# Mutating an antibody Fv against an IS3/IS911 family transposase

Target, an Enterobacterales transposase or one domain of it: MGTPRFTPEFKEEAVRQITERGYSVTEVSERLGVSAHSLYKWLRAIKPDNSEQYARDLLEAKTEILKLRAQLKHTEGERDILKQAETGTRVEEVCRKMGISEATFYIYGLPPFCKY

Starting Fv: VH: QVQLVQSGAEVKKPGSSVKVSCKASGYTFTNSDISWVRQAPGQGLEYLGIIFLFNGEPNYNEKFKGRVTITADKSTSTAYMELSSLRSEDTAVYYCARVGYDIEIGAIDIDVWGQGTMVTVSS VL: DVVMTQSPLSLPVTLGQPASISCRSSQSLVDDDGNIDLYWFQQRPGQSPRRLIYKASNRFSGVPDRFSGSGSGTDFTLKISRVEAEDVGVYYCMQDVNSSYTFGQGTKLEIK

Predicted structure:
Amino acid sequence: MGTPRFTPEFKEEAVRQITERGYSVTEVSERLGVSAHSLYKWLRAIKPDNSEQYARDLLEAKTEILKLRAQLKHTEGERDILKQAETGTRVEEVCRKMGISEATFYIYGLPPFCKY
Amino acid sequence: QVQLVQSGAEVKKPGSSVKVSCKASGYTFTNSDISWVRQAPGQGLEYLGIIFLFNGEPNYNEKFKGRVTITADKSTSTAYMELSSLRSEDTAVYYCARVGYDIEIGAIDIDVWGQGTMVTVSS
Amino acid sequence: DVVMTQSPLSLPVTLGQPASISCRSSQSLVDDDGNIDLYWFQQRPGQSPRRLIYKASNRFSGVPDRFSGSGSGTDFTLKISRVEAEDVGVYYCMQDVNSSYTFGQGTKLEIK
Repeated sequence: MGTPRFTPEFKEEAVRQITERGYSVTEVSERLGVSAHSLYKWLRAIKPDNSEQYARDLLEAKTEILKLRAQLKHTEGERDILKQAETGTRVEEVCRKMGISEATFYIYGLPPFCKY
Repeated sequence: QVQLVQSGAEVKKPGSSVKVSCKASGYTFTNSDISWVRQAPGQGLEYLGIIFLFNGEPNYNEKFKGRVTITADKSTSTAYMELSSLRSEDTAVYYCARVGYDIEIGAIDIDVWGQGTMVTVSS
Repeated sequence: DVVMTQSPLSLPVTLGQPASISCRSSQSLVDDDGNIDLYWFQQRPGQSPRRLIYKASNRFSGVPDRFSGSGSGTDFTLKISRVEAEDVGVYYCMQDVNSSYTFGQGTKLEIK
């Protein structure tokens, strides 16, 4: 779809003229050719809590990714240990006795089900 | 967790005034605006006005100019709407709502509404 | 100011069938930023309104994908691909292109 006429950075600067430099909404509206209605809308977004919340959300998402990667690495390590426990023949035999596939054994580490 | 809690129902006589409160909790009160919308029984939504909490200034629907007053008390995180010279056609549920702006999507976001306050005007 | 006109005002529909609601504005809803300032709201019986669509065609977070919006200029449509029992309520279009919001009259969706 069409690109918005104003970038977030432009909107942020327009708002800073009001919040930081003390110009009125009317003055900024006249200088930029942007309606007062739009400037009042943008003022709702540029407050520190909204910007700080976005940064916190991004950090939380990055942190969760690192946690999931660490969990994946740990799970892969557990899988590798199970494979190394002299289990070539034993793994095949365990799966047969329990009715699970080797793929199920390695993916889930679940002895009860070879058919999934 | 974000809530807008409104004052209780009111029964008023024609010619009198009503003042409805809207107490905000769970967020920083001044980071969003508060708008007021009413709904007469069996009818649609009608915008009354908004208070811009950045500077405390209101803006009103022209239909209600002269009769509606919207204010806020930052120390109690409470917005108020007062409607004067009441008529029977002002019988409605009055809602407050939080109005934000999502700069990434380029749109306003009216995400939290009060529970509504029934105002009945009868003679 | 900007007049928003919805049709139909009453929309009985069979469960699982599609529903379509029209909204027309008396003037362009394109704002300074080039965005179409057209929104859709849902109001279930006995509840406060709930946001559905922004910028004519975009769903807010948490809105099921059976809801879709379209339109340009002054003519807009809300569609529900398969109506569910929880979709019963009144649907409003709203504009925010200038100093006052205005709502359409509402479309009451009922299950036949």

Binder residues carry HC (heavy chain) or LC (light chain); unprefixed residues belong to the target. Numbering is sequential along each chain.

At the starting site, binder aspartates meet the basic K11, K41 and R44, while HC aromatic rings lie against Y40 and the I18, T19, L43 patch. All structures and outcomes here are computed predictions, with no laboratory measurement behind them. Each round mutates the working design, the best one so far.

## Round 1: HC D33->L / LC Y101->W

Problem. HC D33 forms a salt bridge with R44, which LC Y101 grazes. Are these mutations favourable or unfavourable for binding?

Solution. Unfavourable, as predicted, so the starting design stays. The variant cannot be placed reliably. Leucine cannot pair with arginine's charge, a plausible cost, though the bulkier tryptophan may contribute.

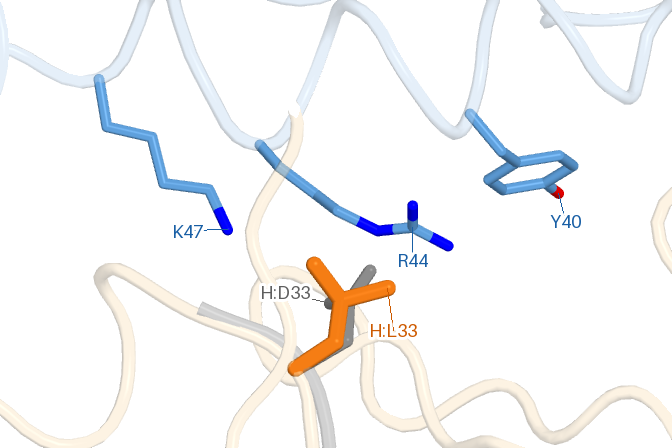
HC D33->L overlaid on the earlier pose, with the old side chain gray, the new orange, and target Y40, R44 and K47 blue. Only one of the repeated predictions is pictured each time, with dashes for its possible hydrogen bonds; only those that persist from model to model count as bonds in the text.

## Round 2: HC T30->D / LC D33->W

Problem. HC T30 brushes K47. LC D33 pairs with K11, contacts P4 and hydrogen-bonds to the R5 and F6 backbone. Do these mutations do anything to binding at all?

Solution. Yes, they greatly weaken predicted binding and are dropped. No dependable pose emerges. Tryptophan probably suits LC D33's polar surroundings poorly, but its effect is not isolated.

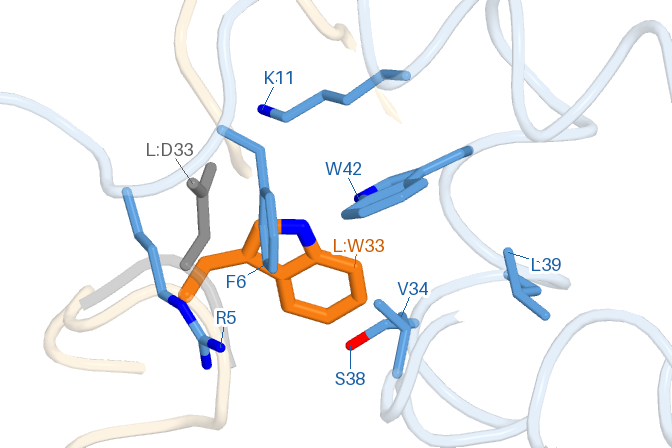
LC D33->W overlaid on the earlier pose, near R5, F6 and K11.

## Round 3: HC S32->L / HC F52->E / HC G100->W

Problem. HC F52 rests against Y40; HC S32 skims K47, and HC G100 skims R44. Would these mutations compromise the binder's hold?

Solution. Yes, the modelled hold suffers, and they are discarded. The new contacts are uncertain. Losing the ring beside Y40 could hurt, as could enlarging two small residues.

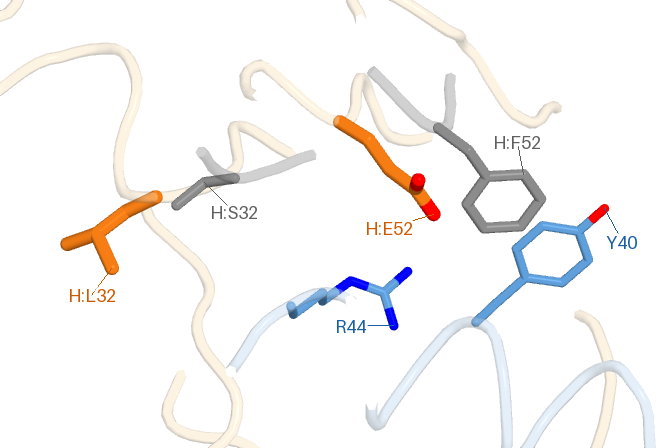
HC F52->E / HC S32->L, with Y40 and R44.

## Round 4: HC N31->S / HC F52->Y

Problem. HC N31 contacts K47 and hydrogen-bonds to D49; HC F52 meets Y40. Would swapping the working design for this variant improve our hit?

Solution. Yes, a predicted improvement, and both mutations carry forward. HC Y52 keeps the Y40 contact, HC S31 only grazes R44, and HC Y101 leaves A45. These contacts do not explain the gain.

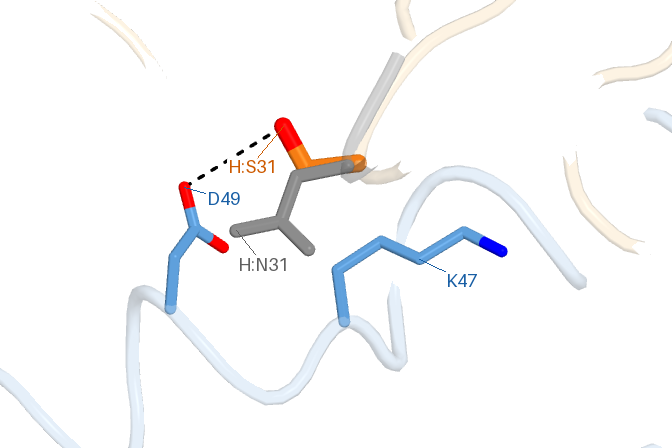
HC N31->S, with K47 and D49.

## Round 5: HC T28->S / LC D33->T / LC Y101->G

Problem. HC T28 now lacks a stable partner, LC D33 engages K11 and the P4 to F6 loop, and LC Y101 brushes R44. If made, would this variant lose grip?

Solution. Yes, its grip is expected to loosen, so it is set aside. LC T33 retains only F6 contact, and neither other new residue engages the target. Losing the K11 salt bridge and backbone bonds may outweigh the bridge LC D96 gains with K41.

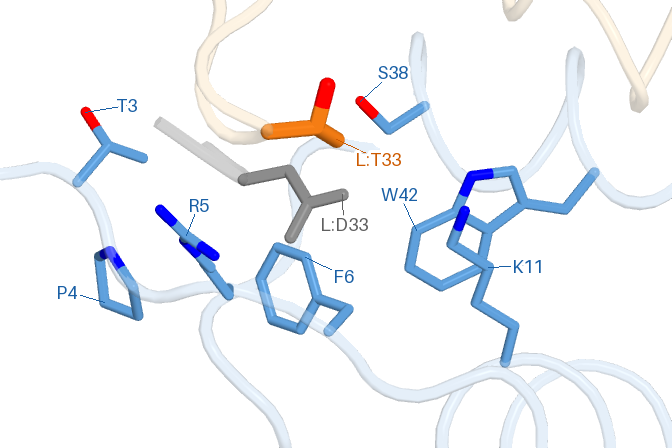
LC D33->T, with P4, R5, F6 and K11.

## Round 6: HC I108->T / LC S100->P

Problem. HC I108 lies against K41; LC S100 has no lasting contact. Is this pair favourable or unfavourable for binding?

Solution. Neither; it looks neutral in the prediction, and the working design stands. HC T108 just reaches K41, and LC P100 stays unengaged. LC D96 gains a salt bridge and backbone hydrogen bond with K41, while LC N98 loses its bond to H37. Gains and losses may cancel.

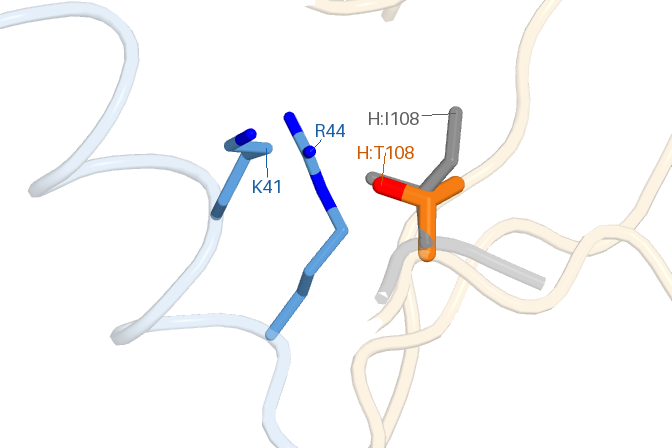
HC I108->T, with K41 and R44.

## Round 7: HC S31->E / HC G100->A / LC D32->N

Problem. Both HC residues graze R44. LC D32 contacts V34 and hydrogen-bonds to R5, S35 and S38. Do these mutations affect binding at all?

Solution. Yes, computed binding weakens sharply, and none is kept. The pose is unresolved. Asparagine removes LC D32's charge and swaps an acceptor for a donor, possibly upsetting its hydrogen bonds, but either HC mutation could also matter.

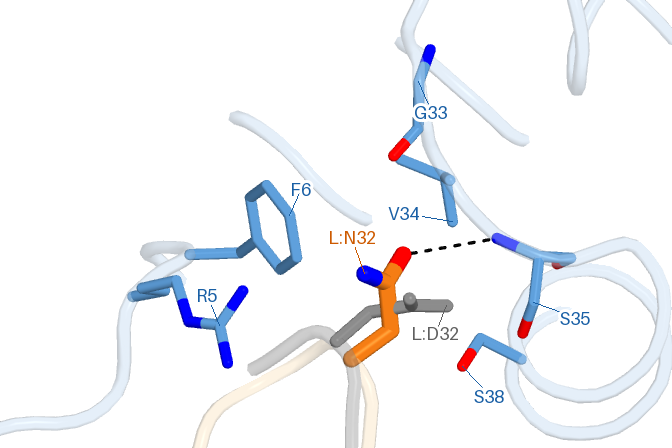
LC D32->N, with R5, V34, S35 and S38.

## Round 8: HC I103->F / LC D37->Y

Problem. HC I103 sits among P8, K11, E12 and A45; LC D37 pairs with K41. Would these mutations compromise the hold?

Solution. Yes, severely in the prediction, so both are rejected. No trustworthy placement results. Tyrosine removes a countercharge for K41, and either ring might crowd the interface.

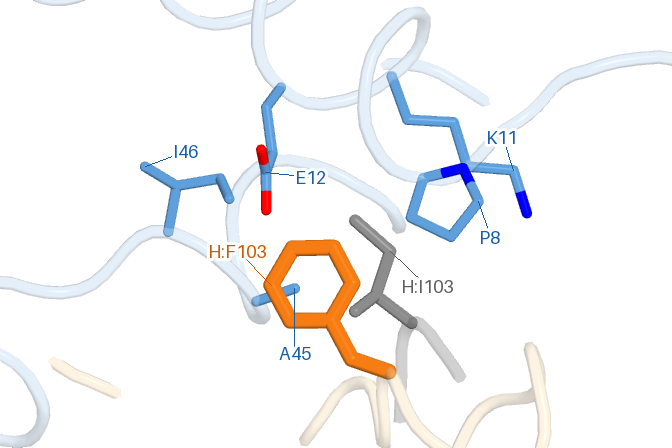
HC I103->F overlaid on the earlier pose, near P8, K11, E12 and A45.

## Round 9: HC D33->N / LC D37->E

Problem. HC D33 forms a salt bridge with R44, and LC D37 with K41. Would adopting this variant improve our hit?

Solution. No, it is a large predicted setback and is not adopted. Its geometry is uncertain. Asparagine keeps aspartate's size without its charge, while glutamate keeps the charge but reaches farther. At least one of these positions apparently resists even a conservative change.

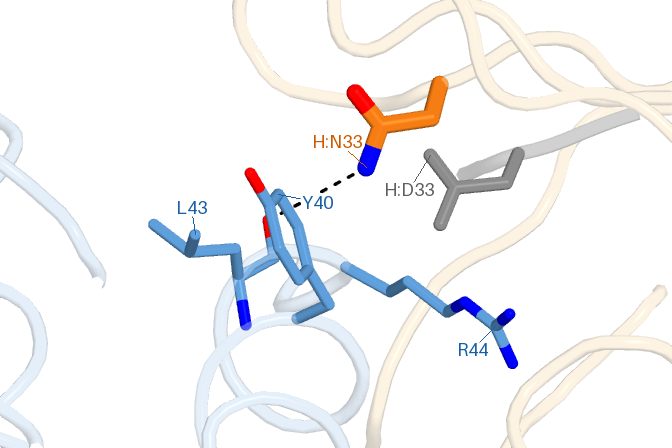
HC D33->N, with Y40, L43 and R44.

## Round 10: HC G100->W / LC G34->Y

Problem. HC G100 skims R44, and LC G34 has no consistent partner. Would this variant lose grip on the target?

Solution. Yes, its modelled grip loosens, and the glycines stay. HC W100 reaches K47 and P48, and LC Y34 meets R5. HC R98 and HC Y101 gain contacts too, while HC V99 leaves R44. The added contacts do not explain the decline; perhaps one or both loops need glycine's backbone freedom.

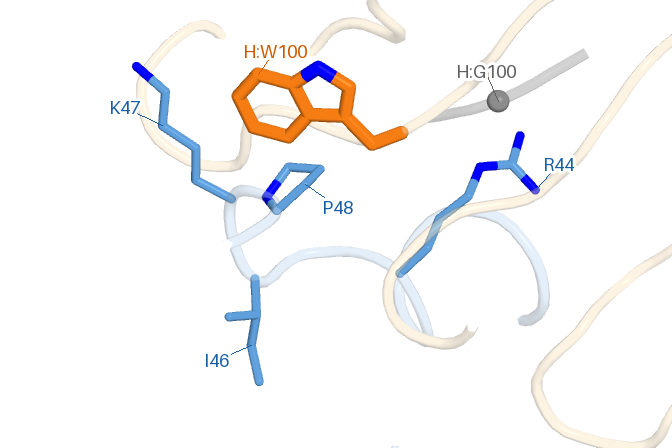
HC G100->W, with R44, K47 and P48.

## Round 11: HC Y101->Q / LC D31->T

Problem. HC Y101 hydrogen-bonds to K11 and nestles against K41, W42 and R44. LC D31 pairs with K41. Are these mutations favourable or unfavourable?

Solution. Strongly unfavourable for predicted binding; neither is retained. The variant finds no convincing pose. Glutamine lacks a broad aromatic face and threonine lacks charge, so either loss could be responsible.

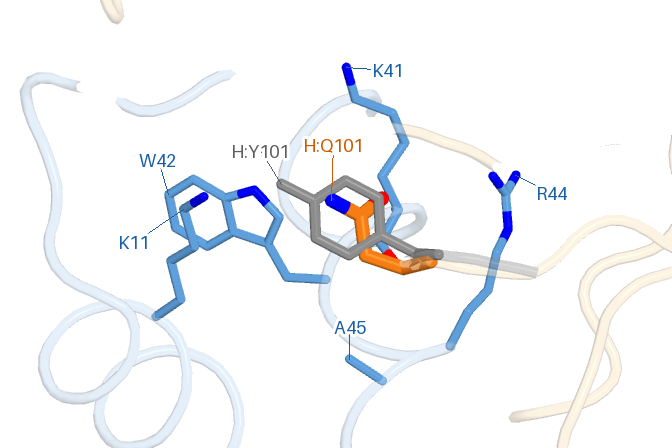
HC Y101->Q overlaid on the earlier pose, near K11, K41, W42 and R44.

## Round 12: HC S31->N / HC Y52->R / HC Y101->F

Problem. HC S31 brushes R44, HC Y52 contacts Y40, and HC Y101 spans K11, K41, W42 and R44. Does this set do anything to binding?

Solution. Yes, it is predicted to weaken binding greatly and is dropped. Its contacts cannot be assigned. HC N31 restores a starting residue, so likelier causes are the added positive charge facing a basic site or the missing HC Y101 hydroxyl.

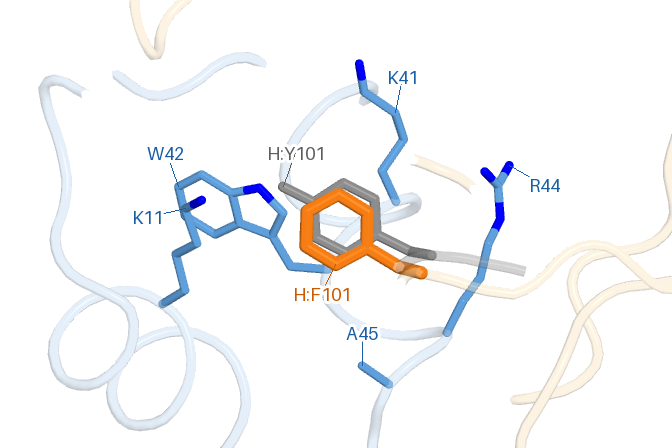
HC Y101->F, with K11, K41, W42 and R44.

## Round 13: HC D102->N / HC I103->S / HC I108->T

Problem. HC D102 has no stable contact, HC I103 meets P8, K11, E12 and A45, and HC I108 meets K41. Would these mutations compromise the hold?

Solution. Unlikely; the hold is predicted to tighten, and this becomes the working design. The pose shifts. HC S103 hydrogen-bonds to D49 through side chain and backbone, HC N102 grazes D49, and HC T108 hydrogen-bonds to R44. HC S32 and HC R98 pick up N50, while HC Y101 trades K11 and K41 for A45.

Small polar residues plausibly suit the polar loop around D49. HC I108->T brought no net gain with its round 6 partner, so any benefit from it probably depends on context.

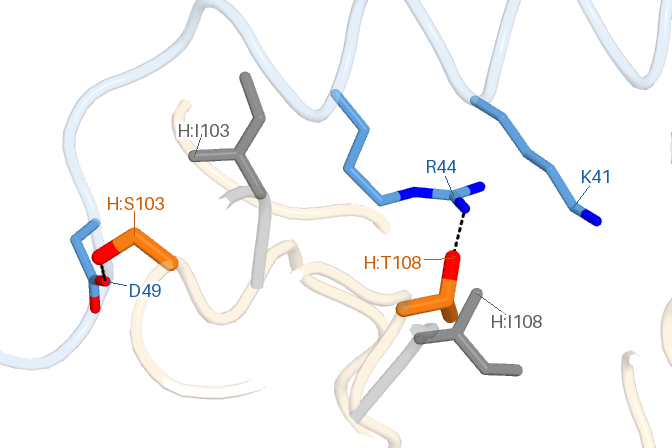
HC I103->S / HC I108->T with K41, R44 and D49, the earlier binder overlaid on the variant's pose.

## Round 14: HC L53->M / HC N55->D

Problem. HC L53 brushes K47; HC N55 lies against Y40 and hydrogen-bonds to it. Would switching to this variant improve our hit?

Solution. Yes, a computed improvement, and both mutations are kept. The contacts are unchanged and leave the gain unexplained. Aspartate might accept a stronger hydrogen bond from Y40 or complement the basic site, though methionine may contribute.

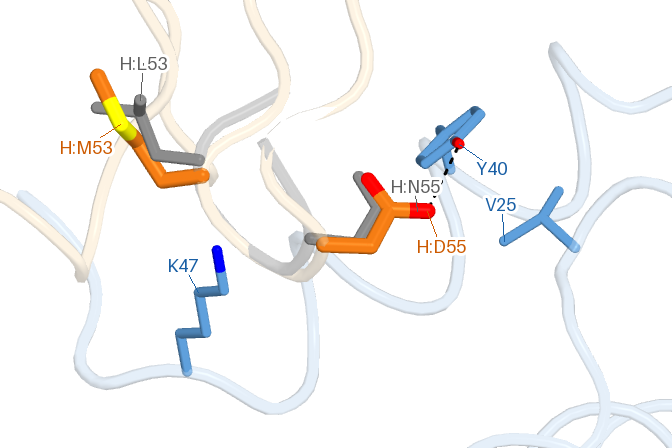
HC N55->D / HC L53->M, with V25, Y40 and K47.

## Round 15: HC Y52->R / LC D32->E

Problem. HC Y52 contacts Y40. LC D32 holds R5 by salt bridge and backbone bonding, touches F6 and hydrogen-bonds to S38. Would this variant lose grip?

Solution. Yes, its predicted grip loosens greatly, and it is discarded. HC R52 still meets Y40. LC E32 keeps F6 and S38 and gains V34 and S35, but releases R5. The longer acid may fit poorly, and the arginine may be repelled by the basic surface.

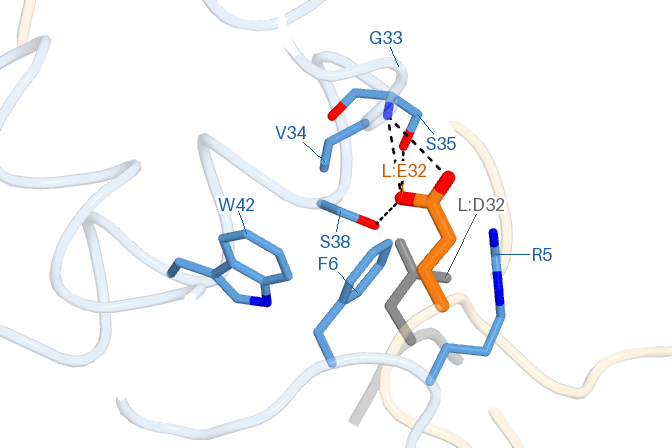
LC D32->E, with R5, F6, V34, S35 and S38.

## The resulting design

Best overall: VH: QVQLVQSGAEVKKPGSSVKVSCKASGYTFTSSDISWVRQAPGQGLEYLGIIYMFDGEPNYNEKFKGRVTITADKSTSTAYMELSSLRSEDTAVYYCARVGYNSEIGATDIDVWGQGTMVTVSS VL: DVVMTQSPLSLPVTLGQPASISCRSSQSLVDDDGNIDLYWFQQRPGQSPRRLIYKASNRFSGVPDRFSGSGSGTDFTLKISRVEAEDVGVYYCMQDVNSSYTFGQGTKLEIK

It carries HC N31->S / HC F52->Y / HC L53->M / HC N55->D / HC D102->N / HC I103->S / HC I108->T, from rounds 4, 13 and 14. It is predicted to be far better than the start, with moderate confidence in its interface.

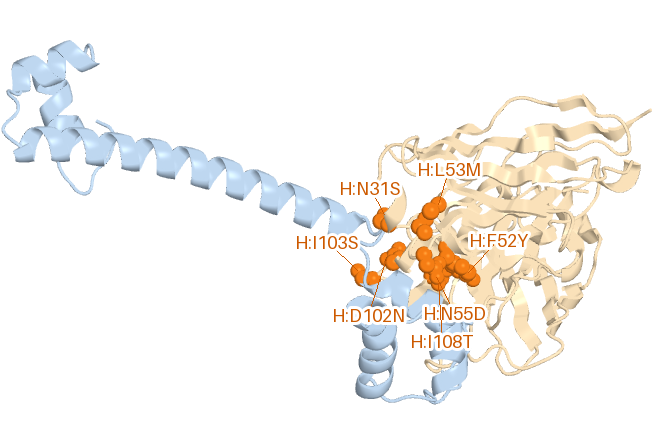
The final complex, with the target pale blue, the binder pale orange and mutated side chains as orange spheres.

## What this target wants

The predictions favour aspartates facing basic residues: HC D33 at R44; LC D31, LC D37 and LC D96 at K41; LC D32 at R5; and LC D33 at K11. They favour aromatic rings at HC Y52 against Y40, HC F54 against I18, T19 and L43, and HC Y101 against R44 and A45. Short polar side chains complete the interface: HC D55 bonds to Y40, HC S103 to D49, HC S32 to N50 and HC T108 to R44.

Because the mutations come in groups, individual preferences remain inferences. The predictions discourage neutralising or lengthening the salt-bridging aspartates, placing a charge at HC 52, replacing HC Y101 and enlarging HC G100.